Designing a nanobody against a Legionellales DNA primase

A tyrosine on a helix of the DNA primase from Legionellales offers a binder both a broad ring to lean on and a backbone to hydrogen-bond with. A leucine and a lysine flank it, and another helix and nearby loops complete the site.

The target sequence, which may be a single domain of the protein: MRNKMNRFKKKFNRDSLPNPGQYFREQGLKLTGGGEWKSALCPFHADTNPSLRLRLDSGGFRCMSCGVHGGDVLAFHMQLYKIDFITAAKQLGAWEDRP

The starting nanobody: QVQLQESGGGLVQAGGSLRLSCAASGGNSYFPYMAWFRQAPGKAREFAAGIRPGGSITDYEDSVKGRFTISRDNAKNTMYLQMNSLKPEDTAVYYCAARPRIYLEIRGDPDELDYWGKGTQVTVSS

Computed backbone of the complex, before any changes:
């Protein structure tokens, strides 16, 4: 746990992560299916059939073709853009940089 | 406001090389799809190369395939175009372009891109 008592200390704030459904649609994914697992074309490989499975409650994902998986939109973002945790958190608006 | 800024253009002899950069800044600067377009004198702007978020999935216009390599560094929000074996017909203004929502299908249609740089001139002398 990061100590918020330190002035200007940067920290990750999970509650500031974007809503999963909004995030996935903003990445250009076209979601189909009526169950708790939605389907989309996978952006991690050259996909011609909707092989990516997504949960809109958690942001969890798994591709049934290439095997990529994770538990939330942060993991998705990190793996999609091949960037580290802090960079991804900053890009998603979940990294607090307080004076 | 998101801004795209190209750099690296210039004058080069045929057979030479240049590396273009496109830095994205402001607002939400990560993009599912980025591309280079070029516009030769008296011609319409045309697709040159495109790249998906992870950098492994790329597409090229036939006339540049094998000579140009597109890449991106997502930690720096920067896209690159390595141009080798340049020919006089590669002379053009090169534009960086990006699309924030649709990642899967962009090539060949500049009306489908939302953000554009100002362009950088590449001139290849014979």
């Amino acid at each position: 746990m990061r100590n918020k008592m330190n002035r200007f200390k940067k920290k990750f704030n999970r509650d500031s992560l974007p809503n999963p459904g909004q995030y996935f649609r903003e990445q250009g994914l076209k979601l189909t299916g009526g169950g708790e697992w939605k389907s989309a074309l996978c952006p991690f490989h050259a996909d011609t059939n909707p092989s990516l499975r997504l949960r809109l409650d958690s942001g969890g994902f798994r591709c049934m073709s290439c095997g990529v998986h994770g538990g939330d939109v942060l993991a998705f973002h990190m793996q999609l853009y091949k960037i580290d945790f802090i960079t991804a958190a900053k890009q998603l608006g979940a990294w607090e940089d307080r004076p | 406001q998101v801004q795209l800024q190209e750099s690296g253009g210039g004058l080069v002899q045929a057979g030479g090389s240049l590396r273009l950069s496109c830095a994205a800044s402001g607002g939400n600067s990560y993009f599912p799809y980025m591309a280079w377009f070029r516009q030769a004198p008296g011609k319409a702007r045309e697709f040159a190369a495109g790249i998906r978020p992870g950098g492994s999935i790329t597409d090229y216009e036939d006339s540049v395939k094998g000579r140009f390599t597109i890449s991106r560094d997502n930690a720096k929000n920067t896209m690159y175009l390595q141009m080798n074996s340049l020919k006089p017909e590669d002379t053009a203004v090169y534009y960086c372009a990006a699309r924030p929502r649709i990642y899967l299908e962009i090539r060949g249609d500049p009306d489908e891109l939302d953000y554009w740089g100002k362009g950088t001139q590449v001139t290849v002398s014979s």

All structures and binding effects described here are computed, and none is measured.

At the start, target Tyr81 is surrounded by the binder's Tyr30 in CDR1, Pro53 in CDR2 and Asn74 in the framework. Also in CDR2, Gly54 forms a backbone hydrogen bond with target Leu80, and Ser56 bonds to target Lys82. CDR3 reaches the target loop containing Leu41 and Cys42. Every swap is made in the binder, and each design is compared with the baseline, the best design so far.

1. Y30F/P53T/L104I makes predicted binding much weaker. In the baseline, binder Tyr30 lies against target His77, Tyr81 and Gln91, Pro53 against target Leu80 and Tyr81, and Leu104 against target Leu41. The variant has no reliable bound arrangement, so its contacts are unknown. Trading a rigid proline for a polar, branched threonine may unsettle CDR2, but the swaps cannot be judged separately here.

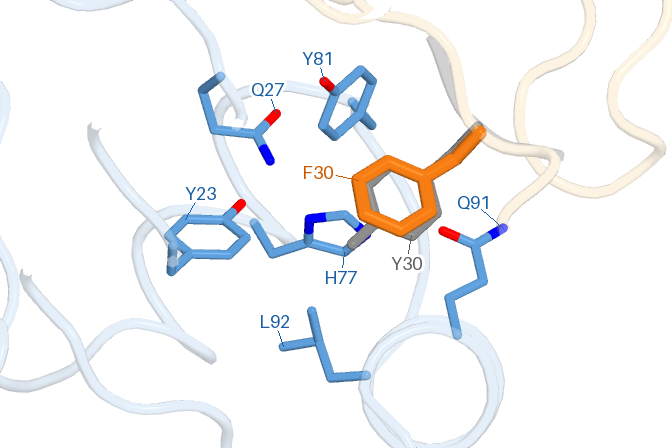
Y30F near target His77, Tyr81 and Gln91, with the old side chain gray, the new one orange and target residues blue. Dashes in these pictures mark polar contacts in a single prediction; the text follows the consensus of the predictions, so the two can differ.

2. With I57Y/R101A, predicted affinity is essentially unchanged. Binder Tyr57 keeps the isoleucine's contact with target His45 and adds a hydrogen bond to the backbone of target Ala46. Ala101 in CDR3, like the arginine before it, only grazes the target, while binder Glu105 gains a salt bridge to target Lys30. The added bonds bring no clear benefit, and the starting design remains the baseline.

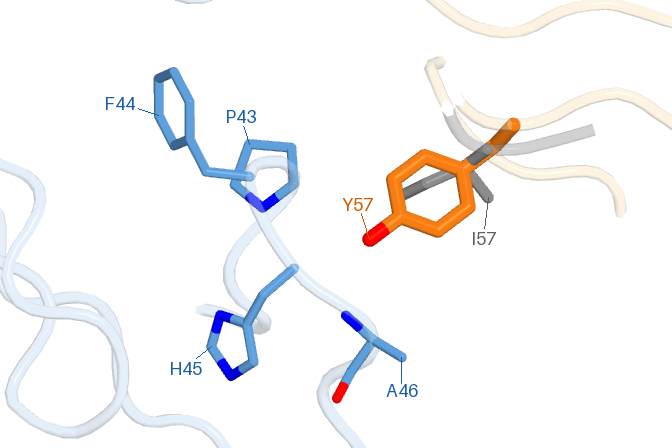
I57Y beside target Phe44, His45 and Ala46.

3. The predicted effect of Y30F/Y103D is about neutral. Binder Phe30 meets target His77, Tyr81 and Gln91 just as tyrosine does, suggesting that the hydroxyl is dispensable. In CDR3, Asp103 gives up the tyrosine's hydrogen bond to the backbone of target Cys42 and merely brushes target Gly28 and Lys30. That bond appears to matter little, unless the swaps offset each other. Neither is kept.

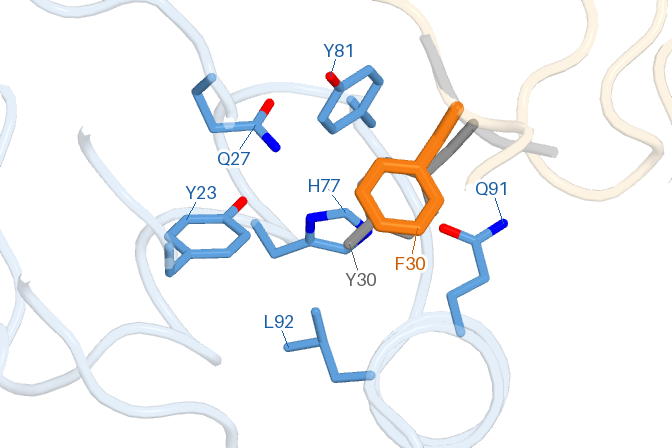
Y30F among target Gln27, His77, Tyr81 and Gln91.

4. For Y30R/F31R, predicted affinity decreases sharply. These CDR1 swaps remove the ring resting on target Tyr81 and a neighbouring ring that only skims it, and no dependable complex emerges. Adjacent flexible, positively charged side chains are probably a poor substitute for aromatic packing.

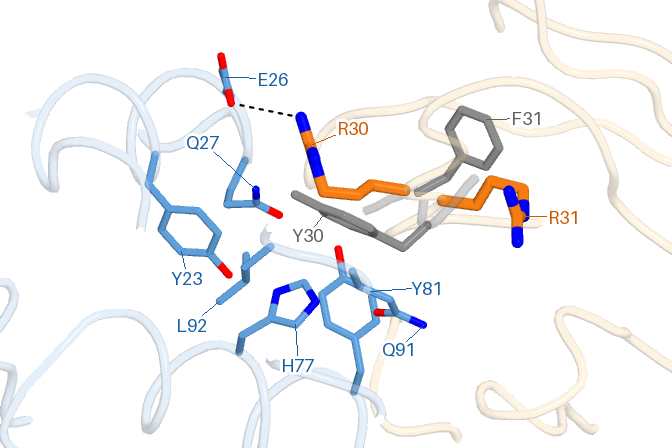
Y30R/F31R with target Glu26, Gln27, His77 and Tyr81.

5. Y30E/G54P/L104S has a strongly negative predicted effect. The nanobody cannot be placed with confidence, and each swap offers a possible cause. Glutamate brings charge to the patch around target Tyr81, and serine withdraws nonpolar surface from target Leu41. Proline restricts the backbone and removes its amide hydrogen just where binder Gly54 bonds to target Leu80.

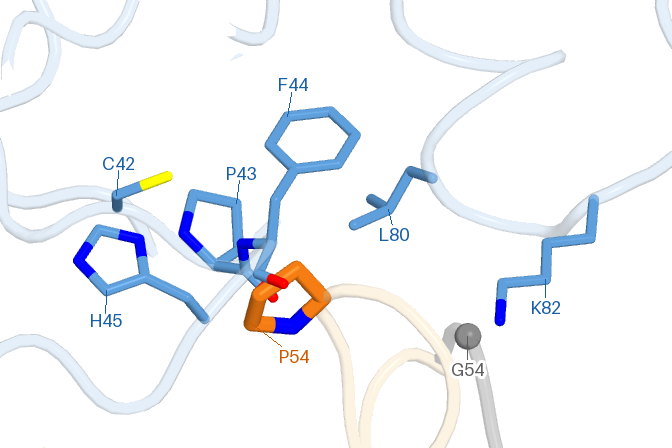
G54P overlaid on the earlier pose, near target Phe44, Leu80 and Lys82.

6. Predicted binding is far weaker with P53L/R99L. Binder Pro53 normally sits against target Leu80 and Tyr81, whereas Arg99 in CDR3 has no lasting target contact. The variant finds no convincing position. Leucine may be too large for the proline's place, although losing the arginine could also alter the shape of CDR3.

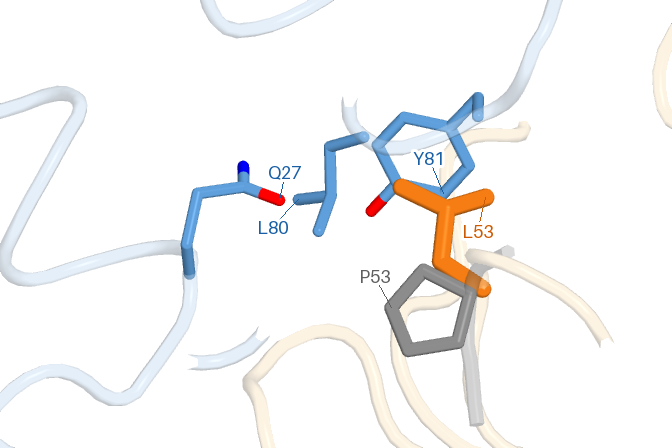
P53L overlaid on the earlier pose, with target Gln27, Leu80 and Tyr81.

7. After Y30I/G54W/Y103Q, predicted affinity decreases greatly. The swaps alter the binder's contacts with target Tyr81, Leu80 and Cys42, respectively, and leave no trustworthy structure to inspect. Tryptophan is a plausible culprit, since it puts a very large side chain where glycine lets the two backbones approach closely.

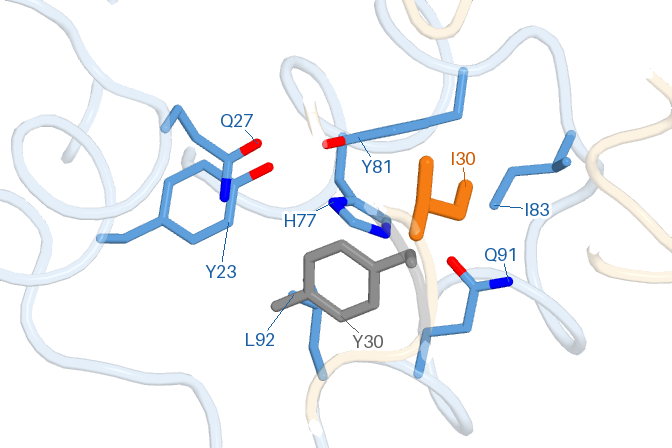
Y30I overlaid on the earlier pose, near target His77, Tyr81, Ile83 and Gln91.

8. Y30I/R101A/L104Y makes predicted binding stronger. Binder Ile30 loses target His77 but still rests on target Tyr81 and Gln91, and binder Ala101 stays at the fringe. Tyr104 in CDR3 preserves the leucine's packing against target Leu41 and adds a hydrogen bond to that residue's backbone. A ring tipped with a hydroxyl can do both jobs, which may explain the gain, though no swap is isolated. All three enter the new baseline. Isoleucine is evidently acceptable at position 30, shifting suspicion in design 7 toward the other swaps.

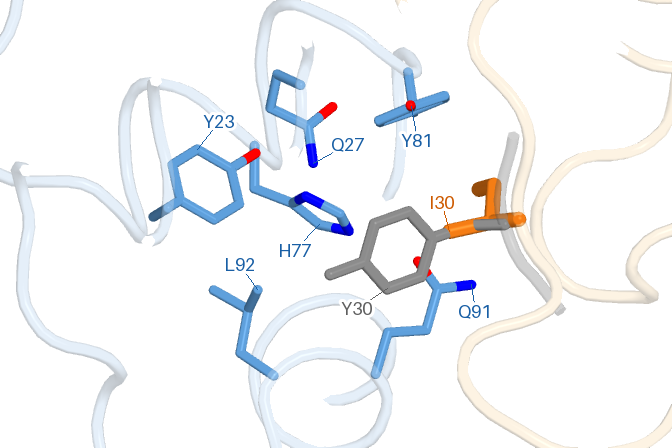
Y30I beside target His77, Tyr81 and Gln91.

9. The predicted effect of R52L/Y104F is negative. Binder Phe104 lies against target Leu41 and Pro43 but lacks the hydroxyl for the backbone bond. In CDR2, Leu52 loses the arginine's faint contact with target His45 and Ala46. Binder Ser56 recovers a bond to target Lys82 that the baseline has lost, yet this does not compensate. The result supports a role for the tyrosine hydroxyl, although R52L may share the blame.

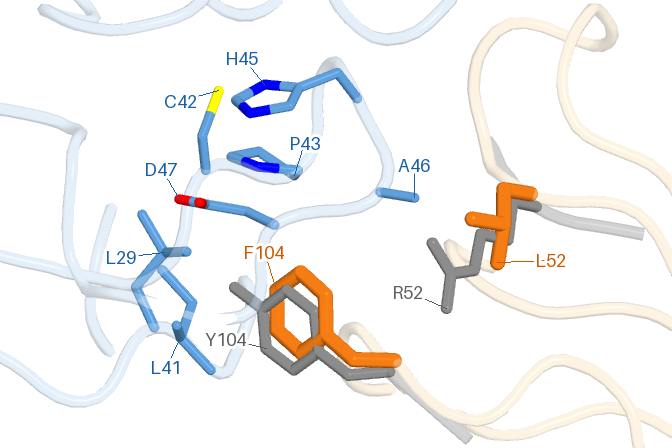
R52L/Y104F with target Leu41, Pro43, His45 and Ala46.

10. With I30L/P53L/A101G, predicted affinity decreases steeply. No credible complex is found. Leucine reshapes the binder's contact with target Tyr81 from both CDR1 and CDR2, while glycine may loosen CDR3 near target Gln27. P53L is shared with design 6, which adds to the suspicion that space beside target Leu80 is limited.

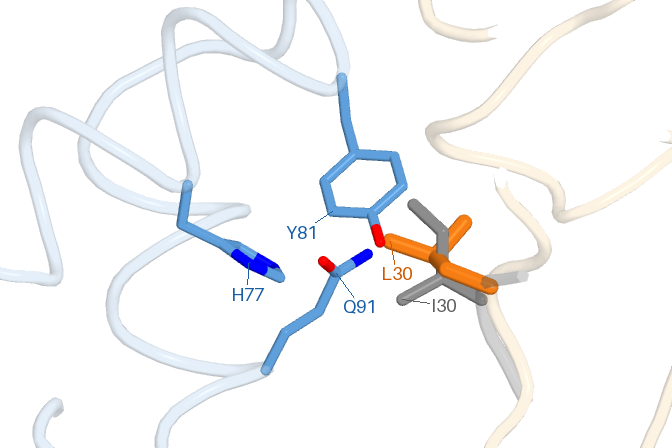
I30L next to target His77, Tyr81 and Gln91.

11. R52E/I57V/A101T gives much weaker predicted binding. The CDR2 swaps reverse a charge near target His45 and shorten the side chain resting on it, and threonine adds bulk near target Gln27 and Gly28. The nanobody's placement becomes uncertain. These modest baseline contacts do not readily explain so large a loss.

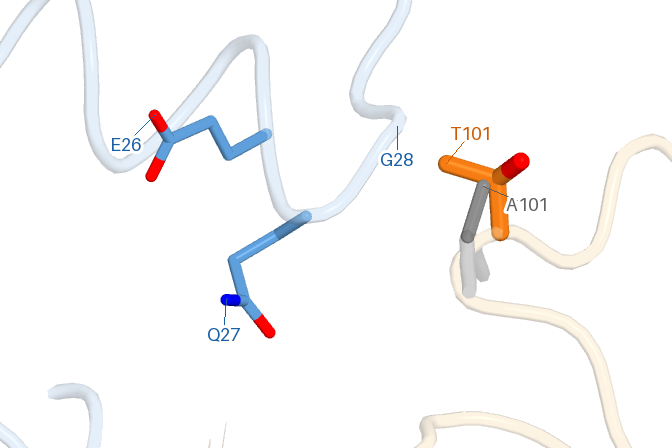
A101T overlaid on the earlier pose, beside target Glu26, Gln27 and Gly28.

12. For P53A/S56D, predicted affinity increases. Binder Ala53 maintains the packing against target Leu80 and Tyr81 with just a methyl group. Where binder Ser56 only grazes target Lys82, the negatively charged Asp56 forms a salt bridge with it. Binder Tyr104 also gains contact with target Pro43. The charge pair is the most evident explanation, though replacing proline may help the loop settle. Both swaps are carried into the baseline.

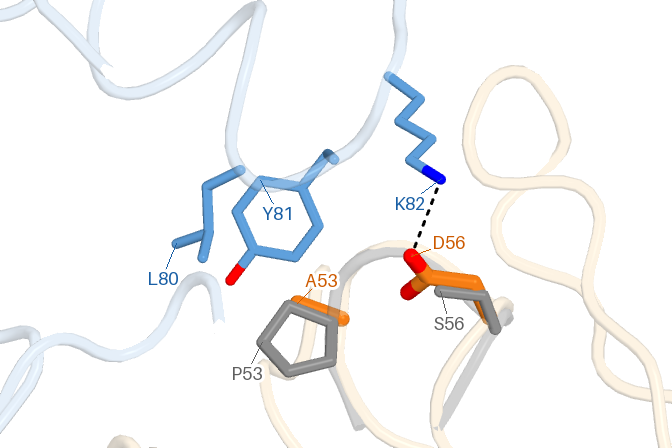
P53A/S56D with target Leu80, Tyr81 and Lys82.

13. F31V/I102M has a negative predicted effect. Binder position 31 hardly reaches target Tyr81 with either residue. In this baseline, Ile102 in CDR3 makes a backbone-to-backbone hydrogen bond with target Gln27 and nestles against target Gln27, Leu29 and Pro43. Methionine retains the bond but packs against target Gly28, Pro43 and Leu80, and binder Tyr104 loses its hold on that proline. The compact, branched isoleucine may fit better, or binder Phe31 may support the shape of CDR1.

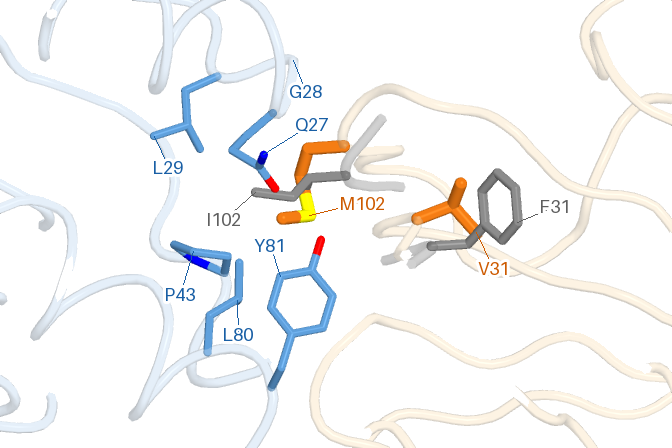
F31V/I102M among target Gln27, Leu29, Pro43, Leu80 and Tyr81.

14. Predicted binding becomes far weaker with I30L/A53V/G54E. All three positions normally meet target Leu80 or Tyr81, and the variant has no well-defined binding mode. Valine and glutamate enlarge consecutive small residues in CDR2, so crowding could break the backbone bond between binder Gly54 and target Leu80. A cost from I30L is also possible.

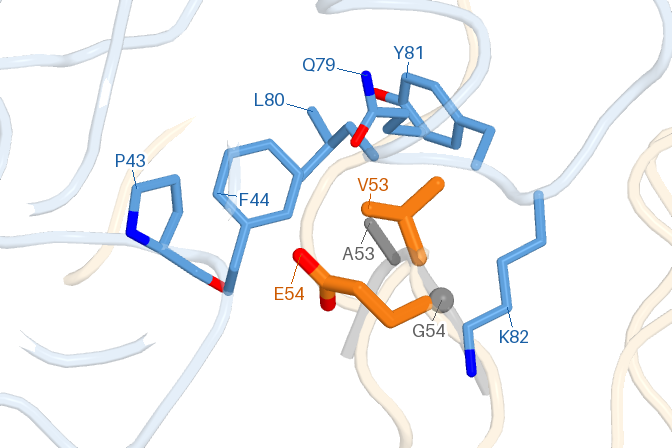
A53V/G54E overlaid on the earlier pose, near target Phe44, Leu80, Tyr81 and Lys82.

15. With P32L/A53V/Y104F, the predicted effect is strongly negative. The new contacts cannot be assigned reliably. Pro32 in CDR1 only skims target Gln27 and Tyr81 in the baseline, but the other swaps repeat earlier concerns: valine may crowd target Leu80 and Tyr81, and phenylalanine cannot supply the hydroxyl bond to target Leu41.

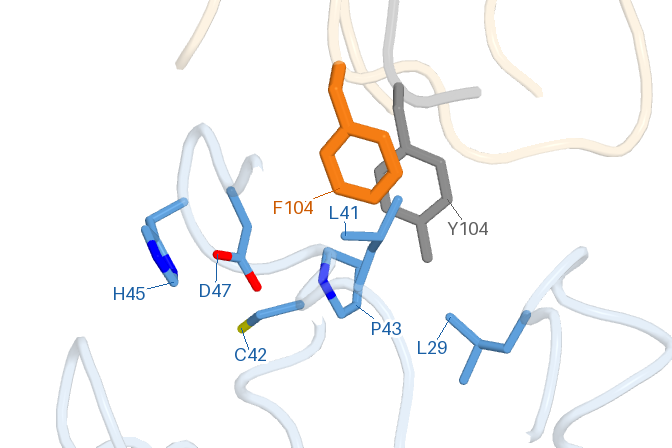
Y104F beside target Leu41, Cys42 and Pro43.

16. I30V/P32L/Y104Q decreases predicted affinity. The shorter binder Val30 keeps target Tyr81 but loses target Gln91, while binder Leu32 gains packing against target Gln27 and Leu80. Gln104 in CDR3 leaves target Leu41 and Pro43 to bond with the backbone of target Thr48. Binder Ile102 also lets go of target Gln27 and Leu29, suggesting that the ring at 104 helps seat the loop. Because P32L permits a defined complex here, A53V looks the likelier cause of the disruption in design 15.

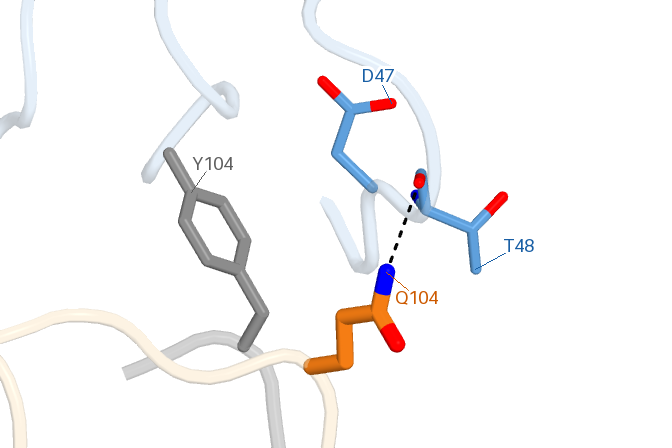
Y104Q near target Asp47 and Thr48, with the earlier binder overlaid on the new pose.

17. After I30V/G54I/I102R, predicted binding is much weaker. Binder Val30 retains packing with target Tyr81 and Gln91 and adds a backbone hydrogen bond to the former, while binder Pro32 settles against target Gln27. Binder Ile54, however, trades the backbone bond for packing against target Phe44 and Leu80, and binder Arg102 loses the isoleucine's contacts, only brushing target Gly28. The salt bridge to target Lys82 and the hydrogen bond to target Leu41 disappear too. The new contacts seem unable to offset losses across both CDR2 and CDR3.

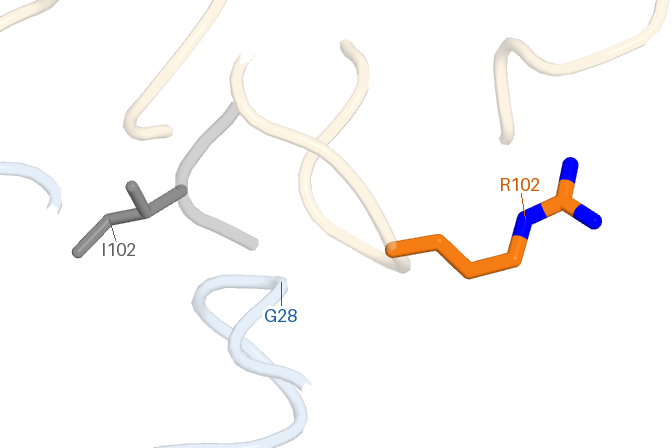
I102R near target Gly28, with the earlier binder overlaid on the new pose.

18. For I30K/A53G/D56V, predicted affinity decreases greatly. No reliable complex remains, and any of the swaps could contribute. Lysine puts a charge where isoleucine meets target Tyr81, glycine removes the methyl group lying against target Leu80 and Tyr81, and valine cannot form a salt bridge with target Lys82. The baseline stands.

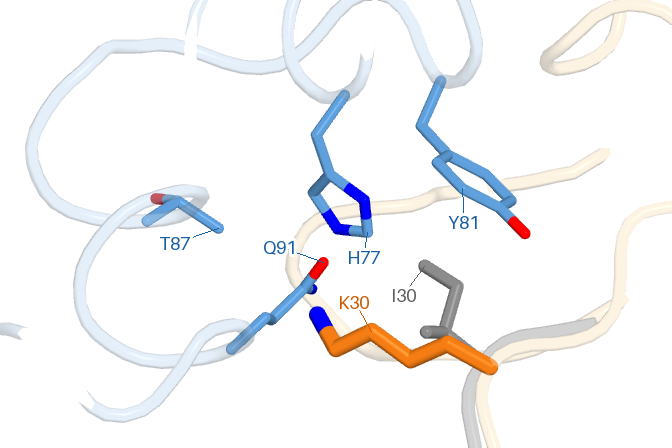
I30K overlaid on the earlier pose, with target His77, Tyr81, Thr87 and Gln91.

The best design overall is design 12. It carries Y30I/P53A/S56D/R101A/L104Y, and its predicted binding is much stronger than that of the starting nanobody.

Its sequence: QVQLQESGGGLVQAGGSLRLSCAASGGNSIFPYMAWFRQAPGKAREFAAGIRAGGDITDYEDSVKGRFTISRDNAKNTMYLQMNSLKPEDTAVYYCAARPAIYYEIRGDPDELDYWGKGTQVTVSS

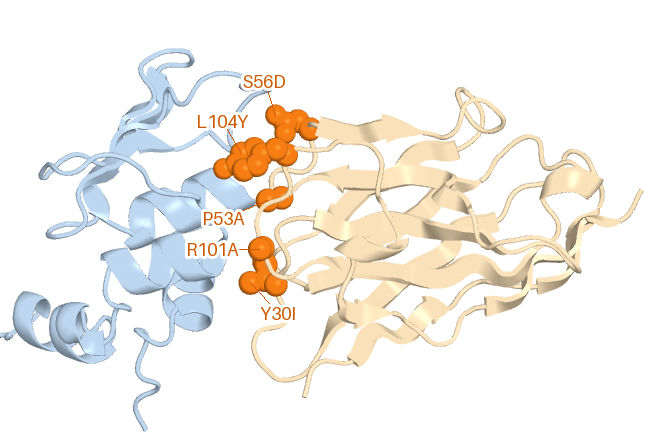
The whole final complex, with the target pale blue, the binder pale orange and side chains that differ from the start as orange spheres.

Around target Leu80, Tyr81 and Lys82, the predictions favor close packing supported by a complementary charge. Binder position 30 suits isoleucine, with tyrosine and phenylalanine also accommodated. CDR2 does best with alanine at 53, glycine at 54 for the backbone bond, and aspartate at 56 for the salt bridge. Framework Asn74 bonds to target Tyr81 and Gln91, although no swap tests it.

In CDR3, the predictions favor isoleucine at 102, against target Gln27, Leu29 and Pro43, and tyrosine at 104, which combines packing with a bond to the backbone of target Leu41. Positions 101 and 103 appear less demanding.

Since swaps are always tried in groups, the cautions are inferences. The predictions argue against charged residues or leucine at binder position 30, branched side chains or glycine at 53, any replacement of Gly54, long flexible side chains at 102, and loss of the ring or hydroxyl at 104.